User: The target is a fibronectin type-III domain-containing protein from the Bacteroidota/Chlorobiota group.

Target sequence: MKRNIICLILSSALFLSFNGCKKDDSSVNNVVTNNAPTIPANPFPADNSTGIDDSTAIILSWESTDPDVNDTLKFDVFVGTVLPLSDIPLAANLTSPTYNMGVQTFPGTTFYWQVKAKDRFGASSSGNVWRFTIRTRP

Starting nanobody, numbered sequentially along the chain: QVQLQESGGGLVQAGGSLRLSCAASGSISSILGMGWYRQAPGKEREFVAAIYRNGMLLYADSVKGRFTISRDNAKNTVYLQMNSLKPEDTAVYYCAVRRSTGTRYLYWGQGTQVTVSS

In silico complex, binder last:
Amino acid sequence: MKRNIICLILSSALFLSFNGCKKDDSSVNNVVTNNAPTIPANPFPADNSTGIDDSTAIILSWESTDPDVNDTLKFDVFVGTVLPLSDIPLAANLTSPTYNMGVQTFPGTTFYWQVKAKDRFGASSSGNVWRFTIRTRP
Amino acid sequence: QVQLQESGGGLVQAGGSLRLSCAASGSISSILGMGWYRQAPGKEREFVAAIYRNGMLLYADSVKGRFTISRDNAKNTVYLQMNSLKPEDTAVYYCAVRRSTGTRYLYWGQGTQVTVSS
């Protein structure tokens, strides 16, 4: 199914096919941008989860794909303990949808994190800011 | 590999302040973060504070609001400003360095004694 179905009704009326939010990015012969990666989703740890065990390494994971073709996506992972997140990623240009945090954790710590997926053509998609909290101990 | 030079420990009365320093040298290009752990006699070594290359700060709950970690990137040195010290802060304080993303690899300093008298 092509992605430009959304523009069938609206592209002529609003932004006249130059609408940034409705821009058609399907097919190779279309002059609009390529398809951006899918928005990063399905985080592990799950968003808003608590009681996360840190006795072993915390490995973040997510899902994102490039629906068009060969999809050598790269990912930037932003991590912090306060909002807003720094615009400096903790890890950049990852080639797998996973990241071993490698940061020290302790009881009750809440981490906020976000993933930006990038294709080789400069299109990108940013996920929501997710959070998880490390198990508390008495 | 990575060498750590700690300084700034000592004896101080409760309510007082100390500033610890830790300079890193050697293979420093892969440092993910720097920070401090402490160990009191008969207790497990515990995390105190860390600063990461992206600016992220972590503090143990027991020191939040009293301790401040900072970094001088030109000197590859981290500082721990310890204010409002309590007798339970008495410990050997170890500088620690984490390297490379995806690993929990740590380098430790020799430790510096902090003693807080009542």

Model: All structures and binding outcomes here are computational predictions, and none has been measured.

User: Would M56L in the binder's CDR2 count as affinity-maturing?

Model: No, it sharply erodes predicted affinity. Met56 lies against the target's Val79, Gly80, Thr81, Val103 and Phe111, while the leucine variant has no reliable pose. Both side chains are hydrophobic, so methionine's longer, unbranched shape probably matters.

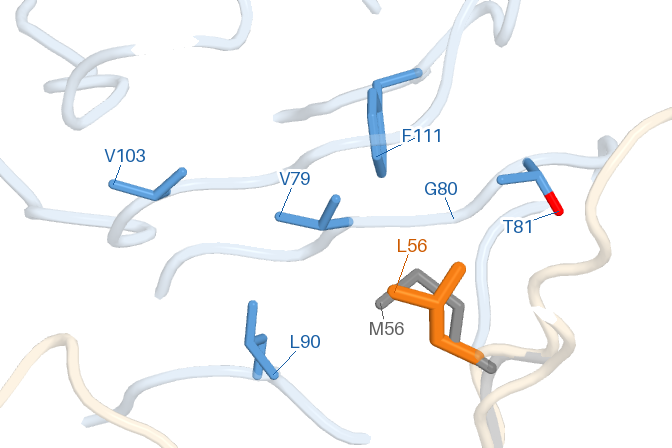
M56L near target Val79, Thr81 and Phe111, with the old side chain gray, the new one orange and target residues blue. Each close-up shows one of several predicted models, with close polar atoms joined by dashes; some don't hold up in repeat predictions, and the text doesn't count them.

User: If you tried Y52I with N54T, both in CDR2, what would you anticipate?

Model: A steep predicted decline. In the parent, Tyr52 touches target Val103 and hydrogen-bonds to the Gln104 backbone. Asn54 hydrogen-bonds to the target's Val79 backbone and rests against Ile88 and Leu90. The variant cannot be placed confidently, and this pair alone cannot show which substitution is responsible.

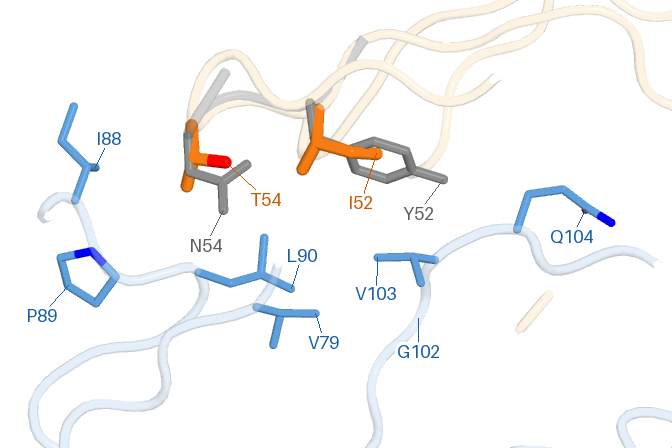
Y52I and N54T with target Val79, Leu90, Val103 and Gln104.

User: Is N54T alone worse at binding than the parent?

Model: Yes, it is predicted to be far worse, with no dependable pose. Threonine is polar too, but its hydroxyl may not reach the target's Val79 backbone as asparagine's amide does. This substitution could account for the previous loss, leaving the effect of Y52I unknown.

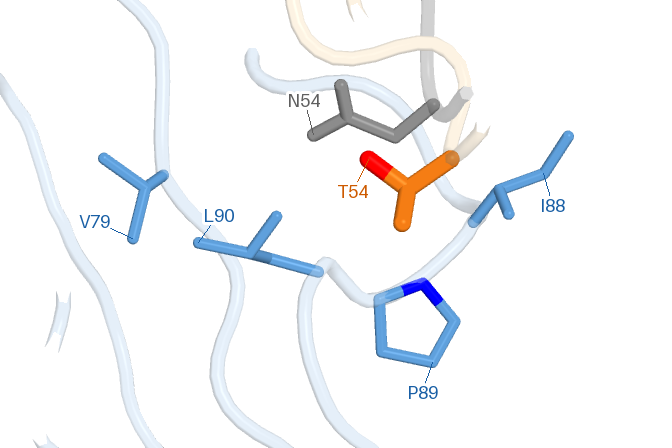
N54T beside target Val79, Ile88 and Leu90.

User: N54Q: good idea or bad idea?

Model: Bad idea; modelled binding drops heavily, and no convincing complex emerges. Glutamine keeps the amide but adds a carbon, which suggests that the hydrogen bond to target Val79 needs a precise reach.

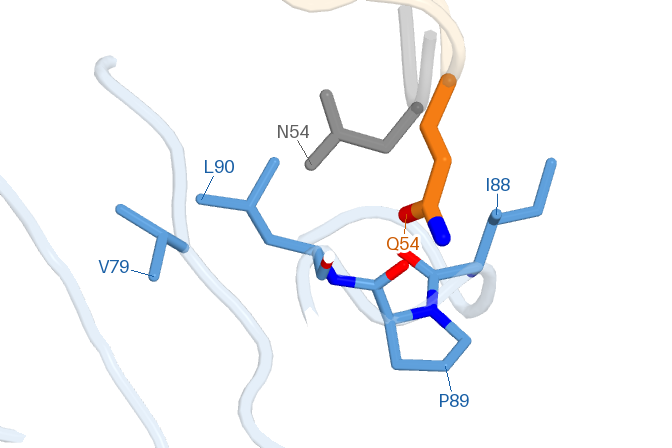
N54Q beside target Val79, Ile88 and Leu90.

User: Would N54V mature affinity?

Model: No, computed affinity falls a long way, and the pose is uncertain. Valine might suit the target's greasy Ile88 and Leu90, but its side chain cannot hydrogen-bond to Val79. Hydrophobic contact alone seems insufficient.

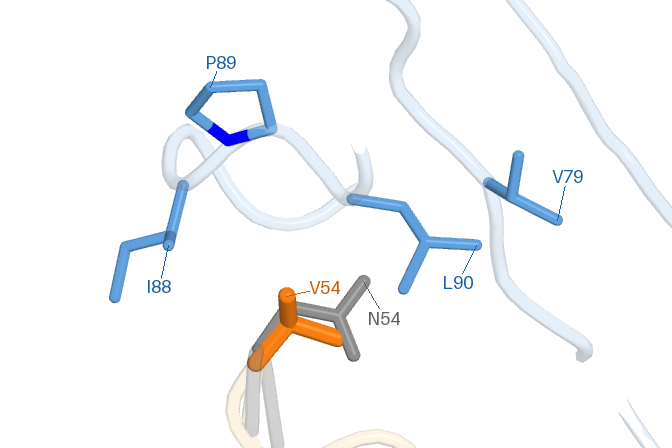
N54V among target Val79, Ile88 and Leu90.

User: What would you expect from N54F together with G102N in CDR3?

Model: A large predicted decline, without a trustworthy pose. Phenylalanine replaces the binder's Asn54 amide with a bulky ring, whereas its Gly102 has no steady contact to lose. The other position 54 variants make N54F the likelier cause, though it is not isolated here.

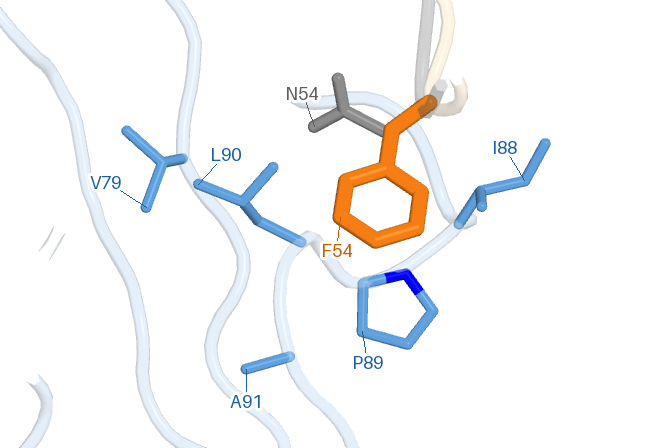
N54F with target Val79, Ile88, Leu90 and Ala91.

User: Is Y59L, in CDR2, worse than the parent?

Model: Yes, far worse in the predictions, with no well-defined complex. The binder's Tyr59 only grazes target Phe106, so contacts do not explain the loss. The ring may help support the nanobody's own structure.

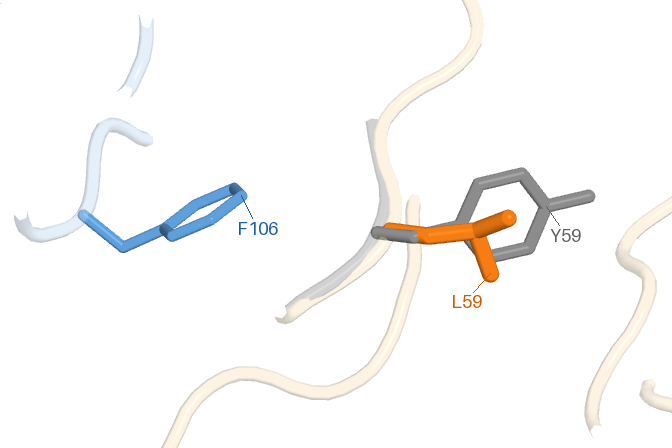
Y59L near target Phe106.

User: How about T101S in CDR3, good or bad for binding?

Model: Neither, really; predicted binding holds about steady. The binder's Thr101 makes no lasting target contact, nor does serine, so the lost methyl group appears to matter little. The starting nanobody remains the parent.

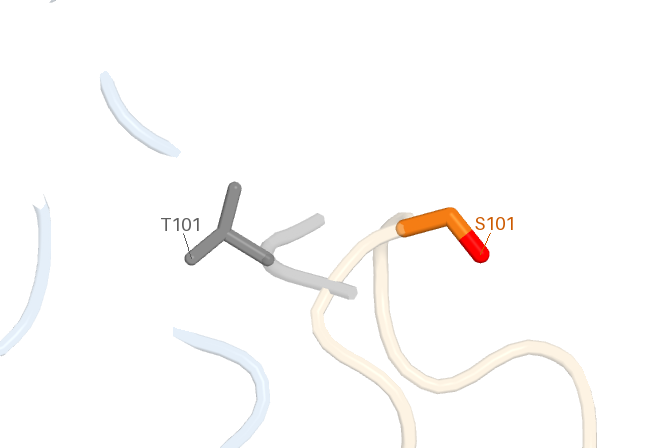
T101S, with no target residue close enough to be drawn.

User: Would you call L58F in CDR2 affinity-maturing?

Model: No, it badly erodes predicted affinity. The binder's Leu58 nestles against target Gln104, Phe106 and Phe111. Another aromatic ring could in principle stack there, but the variant finds no reliable pose, perhaps because the space is too tight.

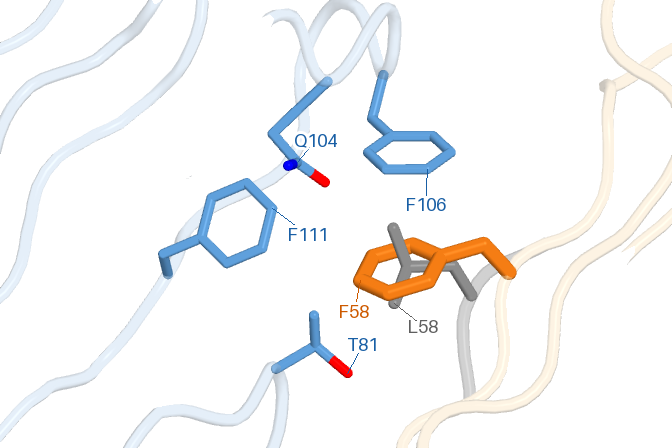
L58F with target Thr81, Gln104, Phe106 and Phe111.

User: What outcome would you anticipate for R98E in CDR3?

Model: A major decline in modelled binding. The binder's Arg98 hydrogen-bonds to target Gln104, and with glutamate the placement becomes uncertain. Glutamate is shorter, oppositely charged and unable to donate hydrogen bonds as arginine does, and any of these could contribute.

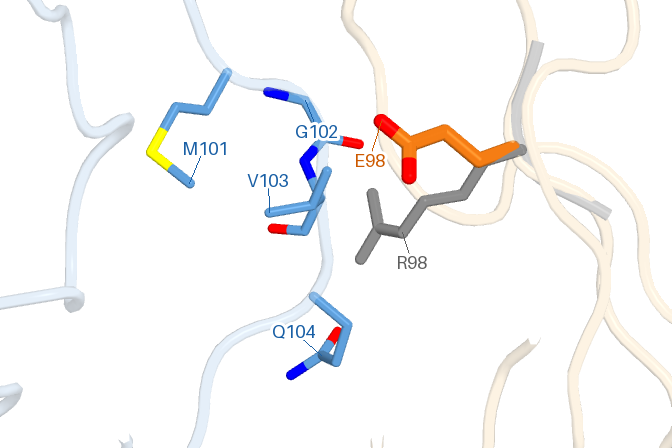
R98E near target Met101, Val103 and Gln104.

User: Is the variant with L32I in CDR1 and G102N in CDR3 worse than the parent?

Model: No, it is predicted to be far better, and it becomes the parent. Leu32 rests on target Leu90, whereas Ile32 only brushes target Tyr99. The binder's position 102 has no steady contact before or after.

The pose shifts, however. The binder's Arg98 gains hydrogen bonds to the backbones of target Met101 and Val103, and its Thr103 settles against target Tyr99. In exchange, binder Phe47 loses its packing on target Gln104, Tyr52 leaves Val103, and Arg53 gives up a hydrogen bond to the Leu90 backbone. The gain plausibly comes from this reseating of CDR3, but neither substitution can be credited alone.

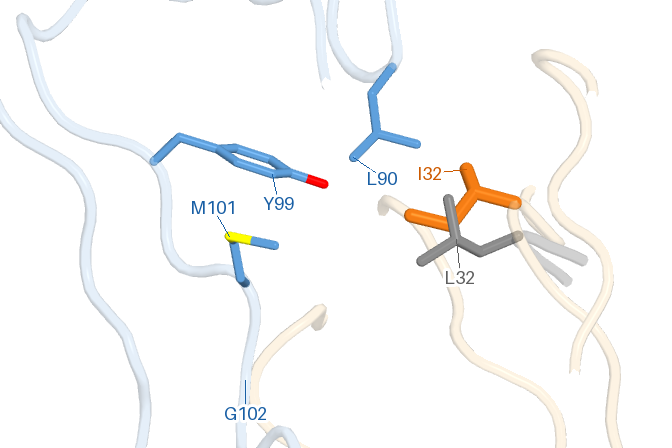
L32I with target Leu90, Tyr99, Met101 and Gly102.

User: T103L on this new parent: good idea or bad idea?

Model: Bad idea; predicted binding drops steeply. The binder's Thr103 both leans on target Tyr99 and hydrogen-bonds to the Asn100 backbone. Leucine is larger and lacks a hydroxyl, which may be why no credible pose remains.

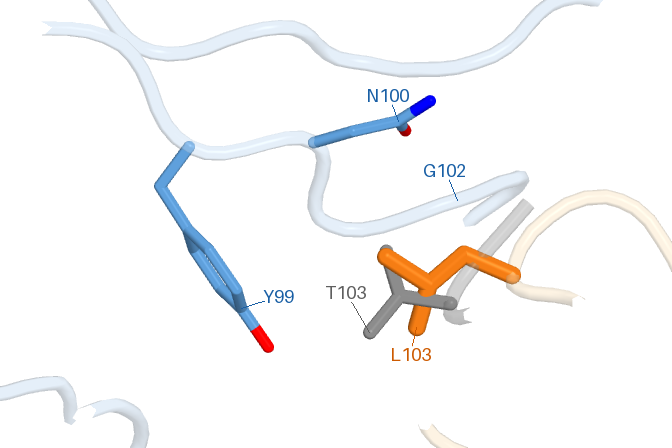
T103L beside target Tyr99 and Asn100.

User: Would R53H in CDR2 be an affinity-maturing change?

Model: Yes, it improves predicted affinity and is carried forward. Arg53 has no steady contact in the shifted pose. His53 hydrogen-bonds to the backbone of target Leu90 and packs against that residue, and the binder's Asn54 regains contact with Leu90 too. A compact ring with polar nitrogens seems to fit here better than a long, flexible chain.

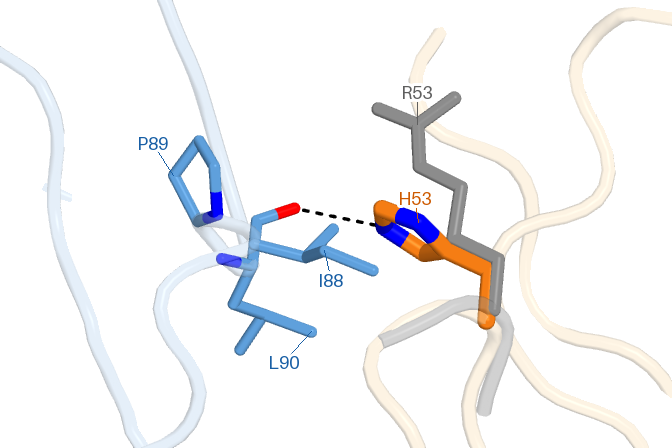
R53H with target Ile88, Pro89 and Leu90.

User: What would you anticipate from L57T in CDR2 plus T103Q?

Model: A large predicted decline. Binder position 57 keeps its hydrogen bond to target Thr81, made through its own backbone. Gln103 still touches target Tyr99 but hydrogen-bonds to it instead of the Asn100 backbone. The binder's Tyr52 gains a bond to target Gln104, while Arg98 loses its bond to Met101. Losing those grips on the target's backbone may outweigh the gains, though the two substitutions are not separated.

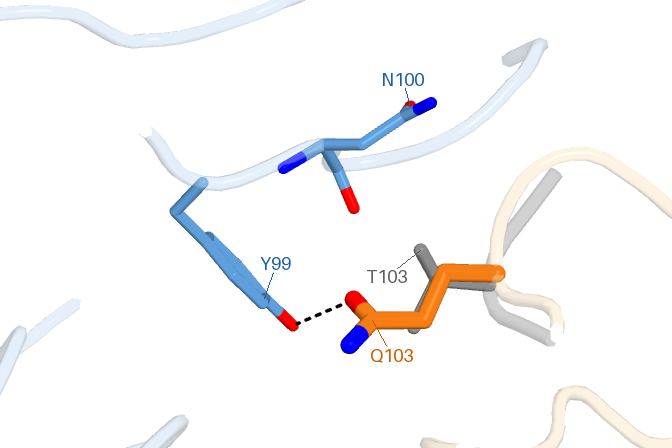
T103Q next to target Tyr99 and Asn100.

User: Does A50W with M56Q, both in CDR2, bind worse than the parent?

Model: Yes, far worse by prediction, and without a settled pose. The binder's Ala50 has no steady contact, and tryptophan adds considerable bulk. Glutamine puts a polar amide where Met56 covers target Val79, Gly80, Thr81 and Phe111. Either change could be responsible.

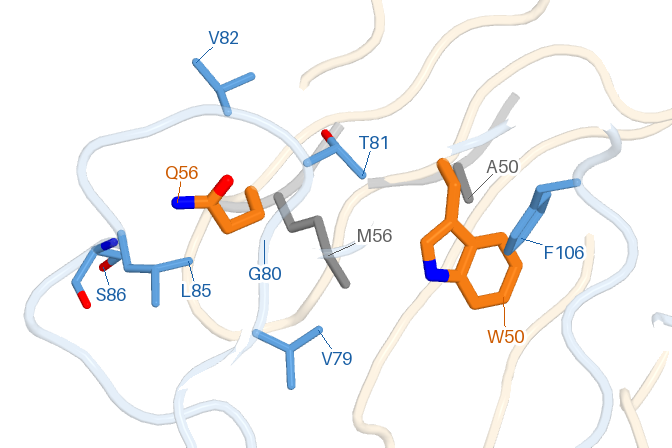
A50W and M56Q near target Val79, Thr81, Leu85 and Phe106.

User: Y52H with T103V: good or bad for binding?

Model: Bad; expected binding falls sharply, and the placement is unreliable. The parent's Tyr52 now rests on target Leu90, and histidine offers a smaller, more polar ring. Valine mimics the shape of the binder's Thr103 but lacks a hydroxyl to offer the target's Asn100 backbone. That fits the other position 103 variants, but Y52H may share the blame.

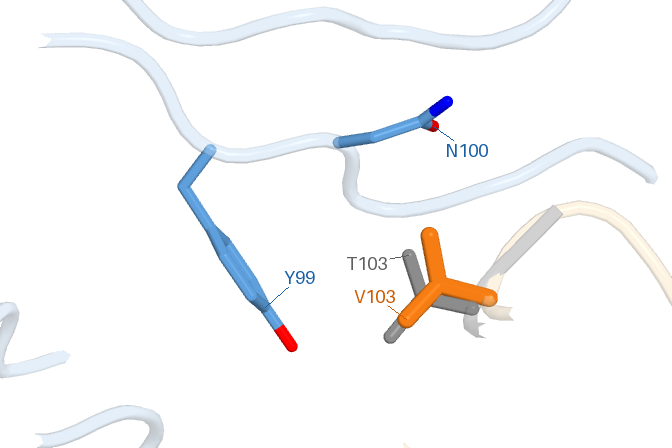
T103V beside target Tyr99 and Asn100.

User: Which design comes out best overall?

Model: The one carrying L32I, R53H and G102N. It has a confidently modelled interface and is predicted to bind far better than the starting nanobody.

Its sequence: QVQLQESGGGLVQAGGSLRLSCAASGSISSIIGMGWYRQAPGKEREFVAAIYHNGMLLYADSVKGRFTISRDNAKNTVYLQMNSLKPEDTAVYYCAVRRSTNTRYLYWGQGTQVTVSS

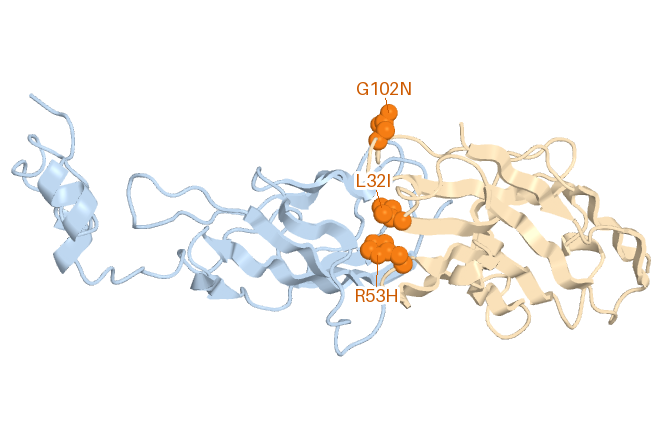
The final complex, with the target pale blue, the binder pale orange and side chains that differ from the start as orange spheres.

User: So what does this target want from a binder?

Model: The predictions favor hydrogen bonds to its backbone, surrounded by closely fitted hydrophobic contacts. In CDR2, that means asparagine at binder position 54, bonding to target Val79, and histidine at 53, bonding to Leu90, with Tyr52 packed alongside. Flexible Met56 and aliphatic Leu58 cover the target patch around Thr81 and Phe111. Leu58 and framework Phe47 both meet target Phe106, and the backbone of Leu57 bonds to Thr81.

In CDR3, they favor a long hydrogen-bond donor, Arg98, for the target's Met101 and Val103 backbones, and small, hydroxyl-bearing Thr103 for its Tyr99 and Asn100. Binder Ile32 and Asn102 are best kept together, since they are favored as a pair.

The predictions argue against replacing the binder's Asn54, even conservatively, and against leucine at 56 or 59, phenylalanine at 58, glutamate at 98 and larger or nonpolar side chains at 103. Only serine at 101 appears neutral, so chemical similarity alone is a poor guide to what this interface tolerates.